# Nanobody variants against a DUF4939 domain-containing protein

Target, a DUF4939 domain-containing protein from Colubroidea (possibly a single domain): MDQLRADNAQLSQQVALLTAQVAQMQAACPHHKCPVAVPDKFDGSLAQFPAFFGQCHLYMSLWPVDFPTDQDKVGFLISLLSGSAARWATPLLTQPNQVLDNYGEFCCQFRAMFEDPV

Starting nanobody, numbered sequentially along the chain: QVQLVESGGGLVQAGGSLRLSCAASGLTRFTRKMAWFRRAPGKEREFVAAIHWSGGTTYYADSVKGRFTISRDHAKNTVSLQMNSLRPEDTAVYYCAAQRMFNFYPYSTEEAFDYWGQGTRVTVSA

Backbone model:
Amino acid sequence: MDQLRADNAQLSQQVALLTAQVAQMQAACPHHKCPVAVPDKFDGSLAQFPAFFGQCHLYMSLWPVDFPTDQDKVGFLISLLSGSAARWATPLLTQPNQVLDNYGEFCCQFRAMFEDPV
Amino acid sequence: QVQLVESGGGLVQAGGSLRLSCAASGLTRFTRKMAWFRRAPGKEREFVAAIHWSGGTTYYADSVKGRFTISRDHAKNTVSLQMNSLRPEDTAVYYCAAQRMFNFYPYSTEEAFDYWGQGTRVTVSA
Repeated sequence: MDQLRADNAQLSQQVALLTAQVAQMQAACPHHKCPVAVPDKFDGSLAQFPAFFGQCHLYMSLWPVDFPTDQDKVGFLISLLSGSAARWATPLLTQPNQVLDNYGEFCCQFRAMFEDPV
Repeated sequence: QVQLVESGGGLVQAGGSLRLSCAASGLTRFTRKMAWFRRAPGKEREFVAAIHWSGGTTYYADSVKGRFTISRDHAKNTVSLQMNSLRPEDTAVYYCAAQRMFNFYPYSTEEAFDYWGQGTRVTVSA
């Protein structure tokens, strides 16, 4: 309980720092010319899922013109997967399915797999 | 497999116009952006313009804003670059490029594009 609260507090601080960093990069560098700081890769750790998921949504909200379709959003999250998370996503890439075109359904399946039920 | 073929290059005098076309084959639903880059003699390849393939949002280098227009035609699988008010510094080989679904490098960098055409030469005489 105390360790989980400490971890959540630290992750919340990291999200806030990333938000400030991204805003600073946008102000200092034209949108089309700058490397943009992306969230760290996600390896399937349940403890890291809330931070990863939040960082992805924050990033997409800062540059909405780069995410006009659900496929852009799904592709972004999948591009940041490693380890067991990447292995989970592999069937989505190798077979025809509609999950790649439906961000809501993708998130439902992603949470079911990696979000801590407690 | 994606193949990109540029056309429409040539010799034109300053102040004139040209329209470049890029015929794409093998594009899938996983194509994010299409773009034009150019390489002037003795220089590195630089970004010119990009378009989000499905969404239609356009992006331009500052040096071409207001003079160049990128467009796409889903029915013909083409991307075009209308170049107006051409200047001698626009002389270059122009390349068409395509970005895959999972590539999120900044659109103004070569790393953002996974497929490239062979280029078409544009010469703007003074």

All structures and effects described here came from computer predictions, and none was confirmed by experiment.

## The CDRs around target residues 65–79

The first candidate carried Gly55Glu in the binder's CDR2, where the glycine had no consistent contact with the target. It came out ahead in the prediction and became the working design. Glu55 rested against target Pro68 and Thr69, so the gain probably came from having a side chain that reached a surface glycine could not.

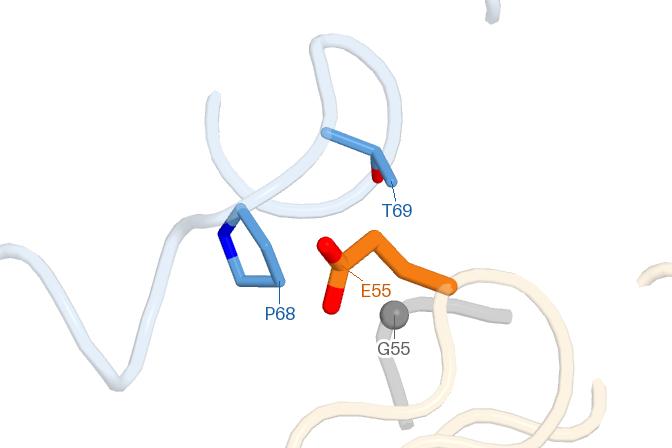
Gly55Glu beside target Pro68 and Thr69, with the old side chain in gray, the new one in orange and target residues in blue. Throughout, dashed lines are the polar contacts of just the one model drawn; only those that persist from model to model count as bonds in the text.

Met101Leu changed a CDR3 residue that lay against target Gln71 and Gly75. Predicted binding was essentially unchanged, and the working design kept methionine. Leucine covered the same residues, suggesting that either medium-sized hydrophobic side chain suited this stretch of helix.

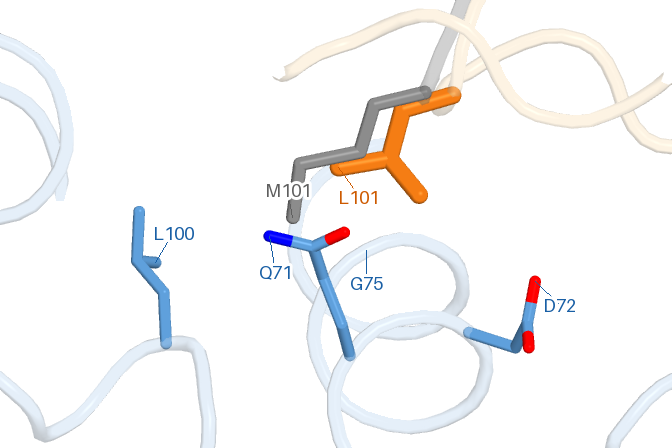
Met101Leu with target Gln71, Asp72, Gly75 and Leu100.

Arg29Met + His52Thr + Phe102Ser involved all three CDRs. Binder Arg29 had formed a salt bridge with target Asp101, His52 had touched target Pro68 and hydrogen-bonded to Asp72, and Phe102 had covered target Gly75, Ile78, Ser79 and Leu93. The candidate fell far behind in the prediction and was dropped. The model could no longer place the binder reliably. Losing a charge pair, a hydrogen bond or aromatic packing could each have hurt, but their shares could not be separated.

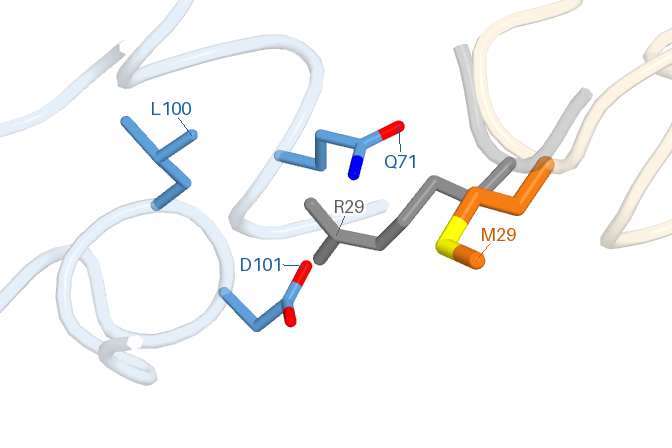
Arg29Met, laid onto the earlier design's pose, with target Gln71, Leu100 and Asp101.

Arg32Tyr replaced a CDR1 arginine that hydrogen-bonded to the backbone of target Asp66 and paired with Asp72. The modelled interaction became much weaker, so arginine stayed. No dependable binding arrangement emerged, plausibly because a neutral, rigid tyrosine could not replace a flexible positive side chain at this acidic patch.

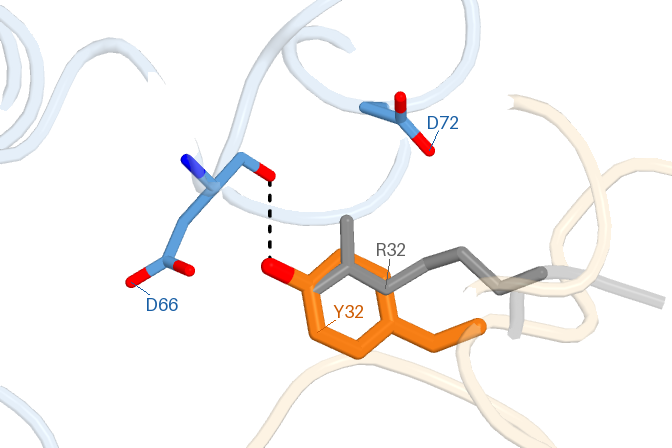
Arg32Tyr near target Asp66 and Asp72.

In CDR2, Tyr59Lys altered a residue that leaned on target Val65 and hydrogen-bonded to its backbone. By the model, this candidate was far less likely to bind, and it was discarded. Its position on the target was uncertain. Lysine can donate hydrogen bonds too, but it probably could not match a ring that both supplied packing and held its donor in place.

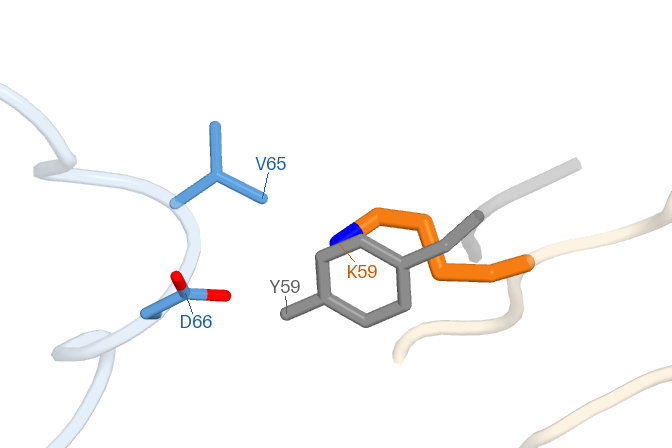
Tyr59Lys beside target Val65 and Asp66.

Phe104Leu changed the CDR3 residue nestled against target Phe67, Asp72, Gly75 and Phe76. The mutation was predicted to impair binding severely and was not kept. With no convincing complex to inspect, the cause remained open. Leucine is also hydrophobic, so the site may have depended on a particular side-chain shape or loop conformation.

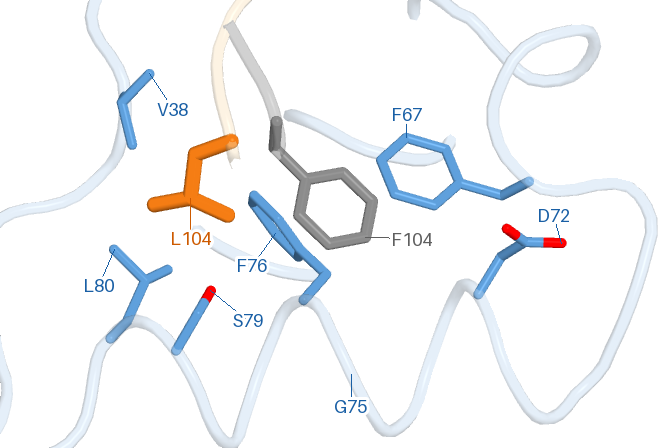
Phe104Leu among target Val38, Phe67, Asp72, Gly75, Phe76, Ser79 and Leu80.

Ser54Phe put an aromatic ring on a CDR2 position that had only grazed target Thr69. The candidate came out behind in the prediction, and serine remained. Phenylalanine found no lasting partner on the target, so it may have added bulk to the loop without any packing in return.

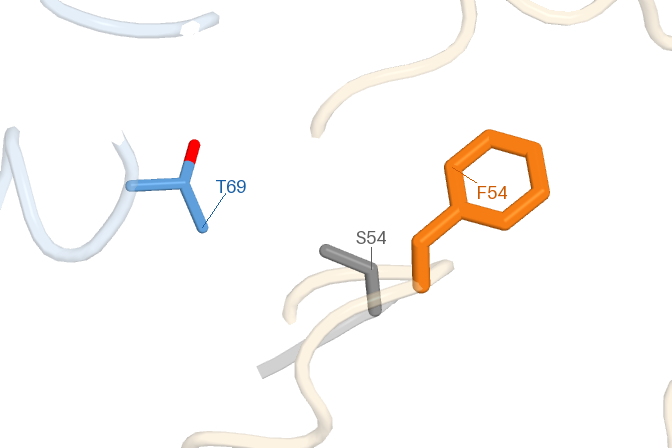
Ser54Phe near target Thr69.

## CDR2 and the stretch of CDR3 beside target His32

Tyr107His exchanged one ring for another where CDR3 rested on target Asp66. The modelled interaction weakened, leaving the working design as it was. Histidine only brushed target His32 and Asp66, suggesting that the smaller ring filled the space less well.

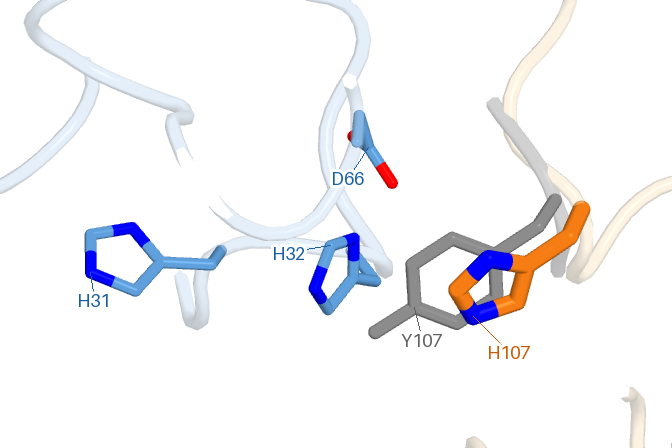
Tyr107His with target His31, His32 and Asp66.

Next came Thr57Leu + Met101Leu + Ser108Gly. Binder Thr57 had lightly touched target Val65 and Pro68, Met101 had lain against target Gln71 and Gly75, and Ser108 had hydrogen-bonded to the backbone of target His32. The combination was predicted to improve binding, and all three mutations entered the working design.

Leu57 settled against target Val65, while Leu101 kept the methionine's partners. Gly108 formed a backbone-to-backbone hydrogen bond with target His32, which also gained contact with binder Pro106. Glycine may have let the two main chains approach more closely. Met101Leu had been neutral alone, but this comparison could not assign the gain to one mutation.

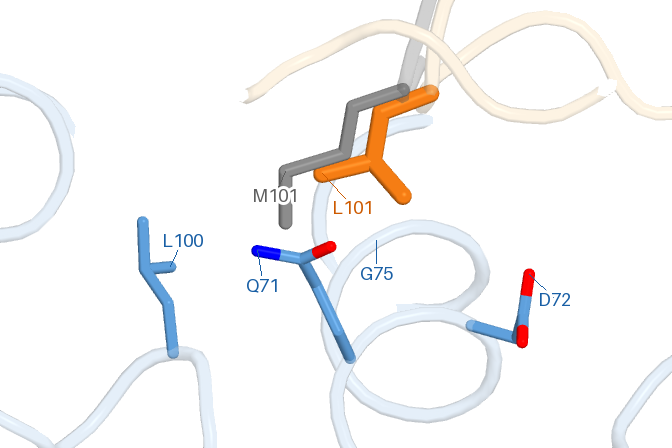
Met101Leu against target Gln71, Asp72, Gly75 and Leu100.

His52Arg + Glu55Asp + Gly108Leu acted on both loops. Binder His52 had contacted target Pro68 and hydrogen-bonded to Asp72, Glu55 had rested on target Thr69, and Gly108 had made the backbone bond to target His32. Predicted binding dropped sharply, and the candidate was set aside. The model found no reliable fit. Arginine may have been too long for its site, or leucine may have crowded the backbone pairing, but none of the mutations was tested alone.

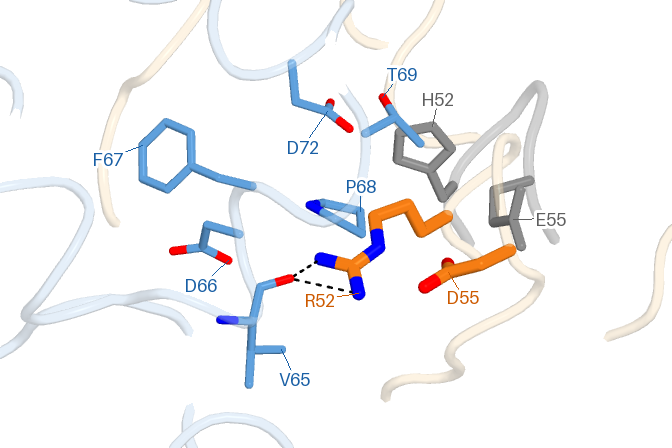
His52Arg and Glu55Asp with target Val65, Asp66, Phe67, Pro68, Thr69 and Asp72.

Leu57Thr restored the starting residue where leucine had pressed against target Val65. The prediction was about level, and the working design retained leucine. Threonine made only glancing contact with target Val65 and Pro68, so closer packing here seemed to matter little. By elimination, Ser108Gly became the likeliest source of the earlier gain.

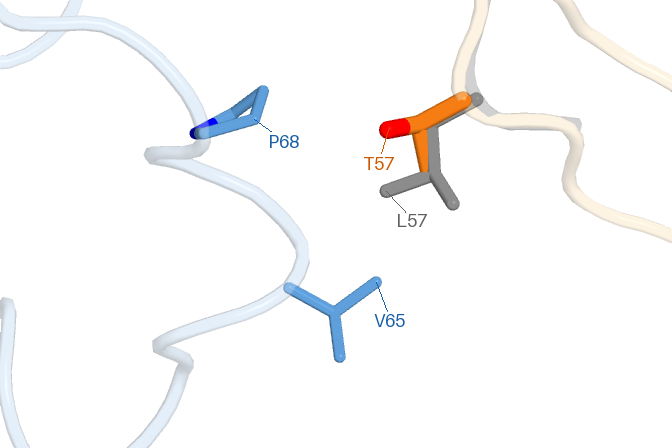
Leu57Thr beside target Val65 and Pro68.

## The middle of CDR3 and the surrounding contacts

Phe104Pro replaced the binder ring that sat against target Phe67, Asp72, Gly75 and Phe76. The modelled interaction got stronger, and this candidate became the working design.

Proline still touched target Phe76, but its other partners were now Val38, Ser79 and Leu80. Binder Tyr105 gained packing against target Pro35 and Val38, and binder Leu57 reached target Pro68. Binder Arg32 lost its packing against target Asp72, although their salt bridge remained. Because proline restricts the backbone, it may have held CDR3 in a shape that fitted this neighbouring hydrophobic surface, which would explain why it fared so differently from leucine.

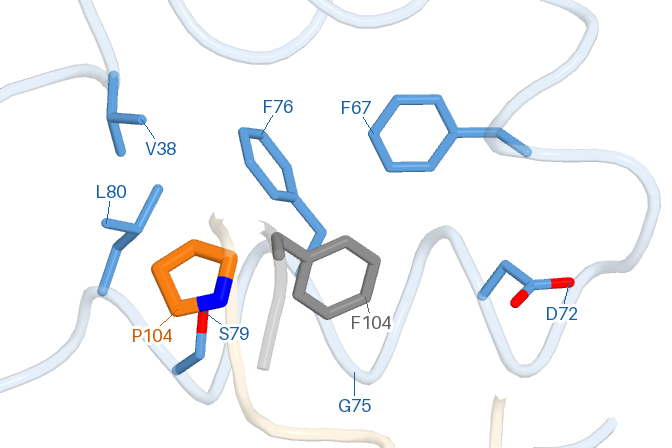
Phe104Pro among target Val38, Phe67, Asp72, Gly75, Phe76, Ser79 and Leu80.

Glu55His changed the CDR2 side chain resting on target Thr69. By the model, the candidate was about as likely to bind as the working design, so glutamate stayed. Histidine touched target Pro68 and Thr69, while binder Tyr107 lost contact with target Asp66. Reaching this surface appeared to matter more at position 55 than carrying a negative charge.

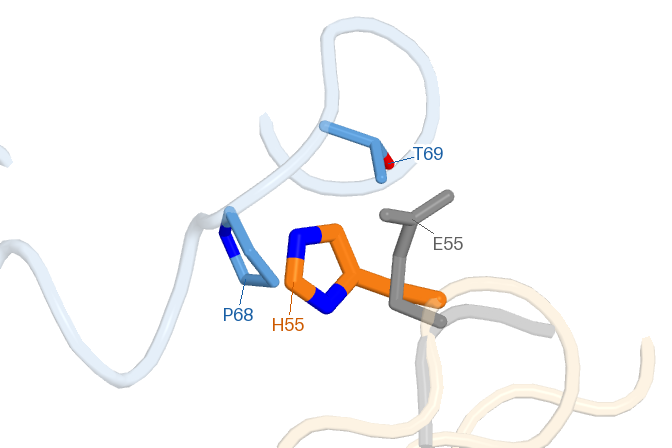
Glu55His next to target Pro68 and Thr69.

Phe30Tyr + His52Arg + Asp114Asn placed one mutation in each CDR. Binder Phe30 had leaned on target Leu100, His52 had met target Pro68 and hydrogen-bonded to Asp72, and Asp114 had no regular target partner. The candidate came out far behind in the prediction and was not carried forward. Its binding geometry was unresolved. Every candidate that replaced His52 had suffered a large predicted loss, making that position a suspect, though other mutations were always present.

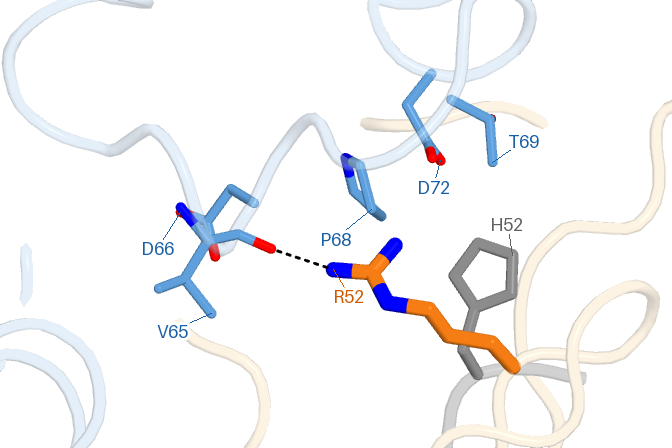
His52Arg with target Val65, Asp66, Pro68, Thr69 and Asp72.

Asn103His changed a CDR3 residue in faint contact with target Ser79. It was predicted to impair binding greatly, and asparagine was retained. The model gave no trustworthy placement, and the small original contact did not explain the loss. Asparagine often supports tight turns, so it may have helped shape the loop.

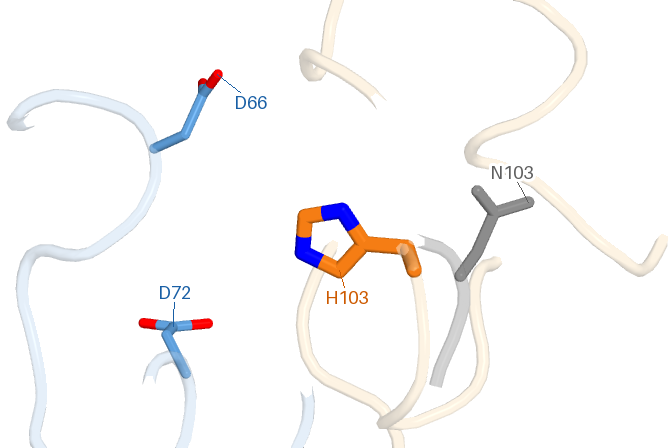
Asn103His with target Asp66 and Asp72.

Tyr59Met + Tyr105Ile + Tyr107Ser replaced three binder tyrosines. Tyr59 had touched target Val65 and hydrogen-bonded to its backbone, Tyr105 had covered target Pro35 and Val38, and Tyr107 had lain against target His32 and Asp66. The modelled interaction was far weaker, and the working design stood.

Met59 merely skimmed target Asp66, Ile105 had no stable contact, and Ser107 hydrogen-bonded to target Asp66. Elsewhere, binder Arg29 and Gly108 lost their bonds to the backbones of target Leu93 and His32, respectively, and binder Pro106 left target Pro35. The new hydrogen bond apparently could not offset this broad loosening, though no single mutation could be blamed.

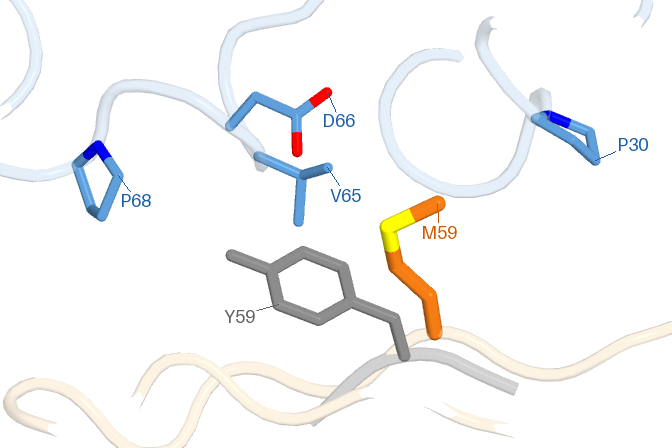
Tyr59Met with target Pro30, Val65, Asp66 and Pro68.

## The interface as a whole

The best design carried Gly55Glu + Thr57Leu + Met101Leu + Phe104Pro + Ser108Gly. It came out far ahead of the start in the prediction, with a confidently modelled interface.

Its sequence: QVQLVESGGGLVQAGGSLRLSCAASGLTRFTRKMAWFRRAPGKEREFVAAIHWSEGLTYYADSVKGRFTISRDHAKNTVSLQMNSLRPEDTAVYYCAAQRLFNPYPYGTEEAFDYWGQGTRVTVSA

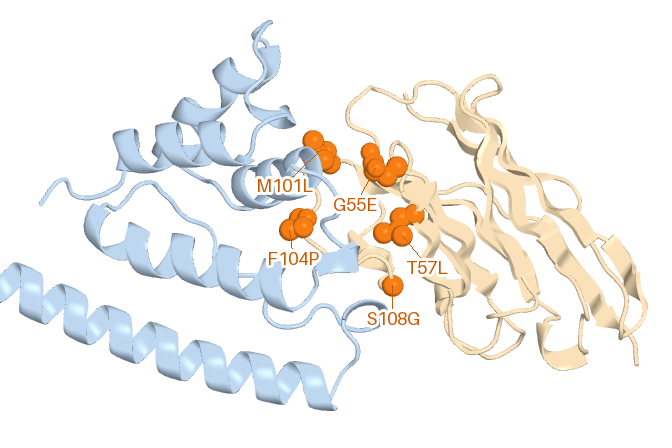
The final complex, with the target in pale blue, the binder in pale orange and side chains that differ from the start as orange spheres.

At the target's acidic patch, the predictions favored positive and hydrogen-bonding binder residues. Arg32 paired with target Asp66 and Asp72, supported by binder Lys33 and His52, while binder Tyr59 bonded to the backbone of target Val65. Position 55 benefited from a side chain reaching target Thr69, whether glutamate or histidine.

Along the target's helices, they favored hydrophobic CDR3 packing: methionine or leucine at 101, probably phenylalanine at 102, and proline at 104, preceded by Asn103. Beside target residues 31–38, the favored arrangement used the rings of binder Tyr105, Pro106 and Tyr107, with Gly108 and Thr109 bonding backbone to backbone with target His32.

The predictions argued against tyrosine at binder position 32, phenylalanine at 54, lysine at 59, leucine at 104 and histidine at 103 or 107. Replacing His52 also looked risky, although that evidence came only from combined mutations.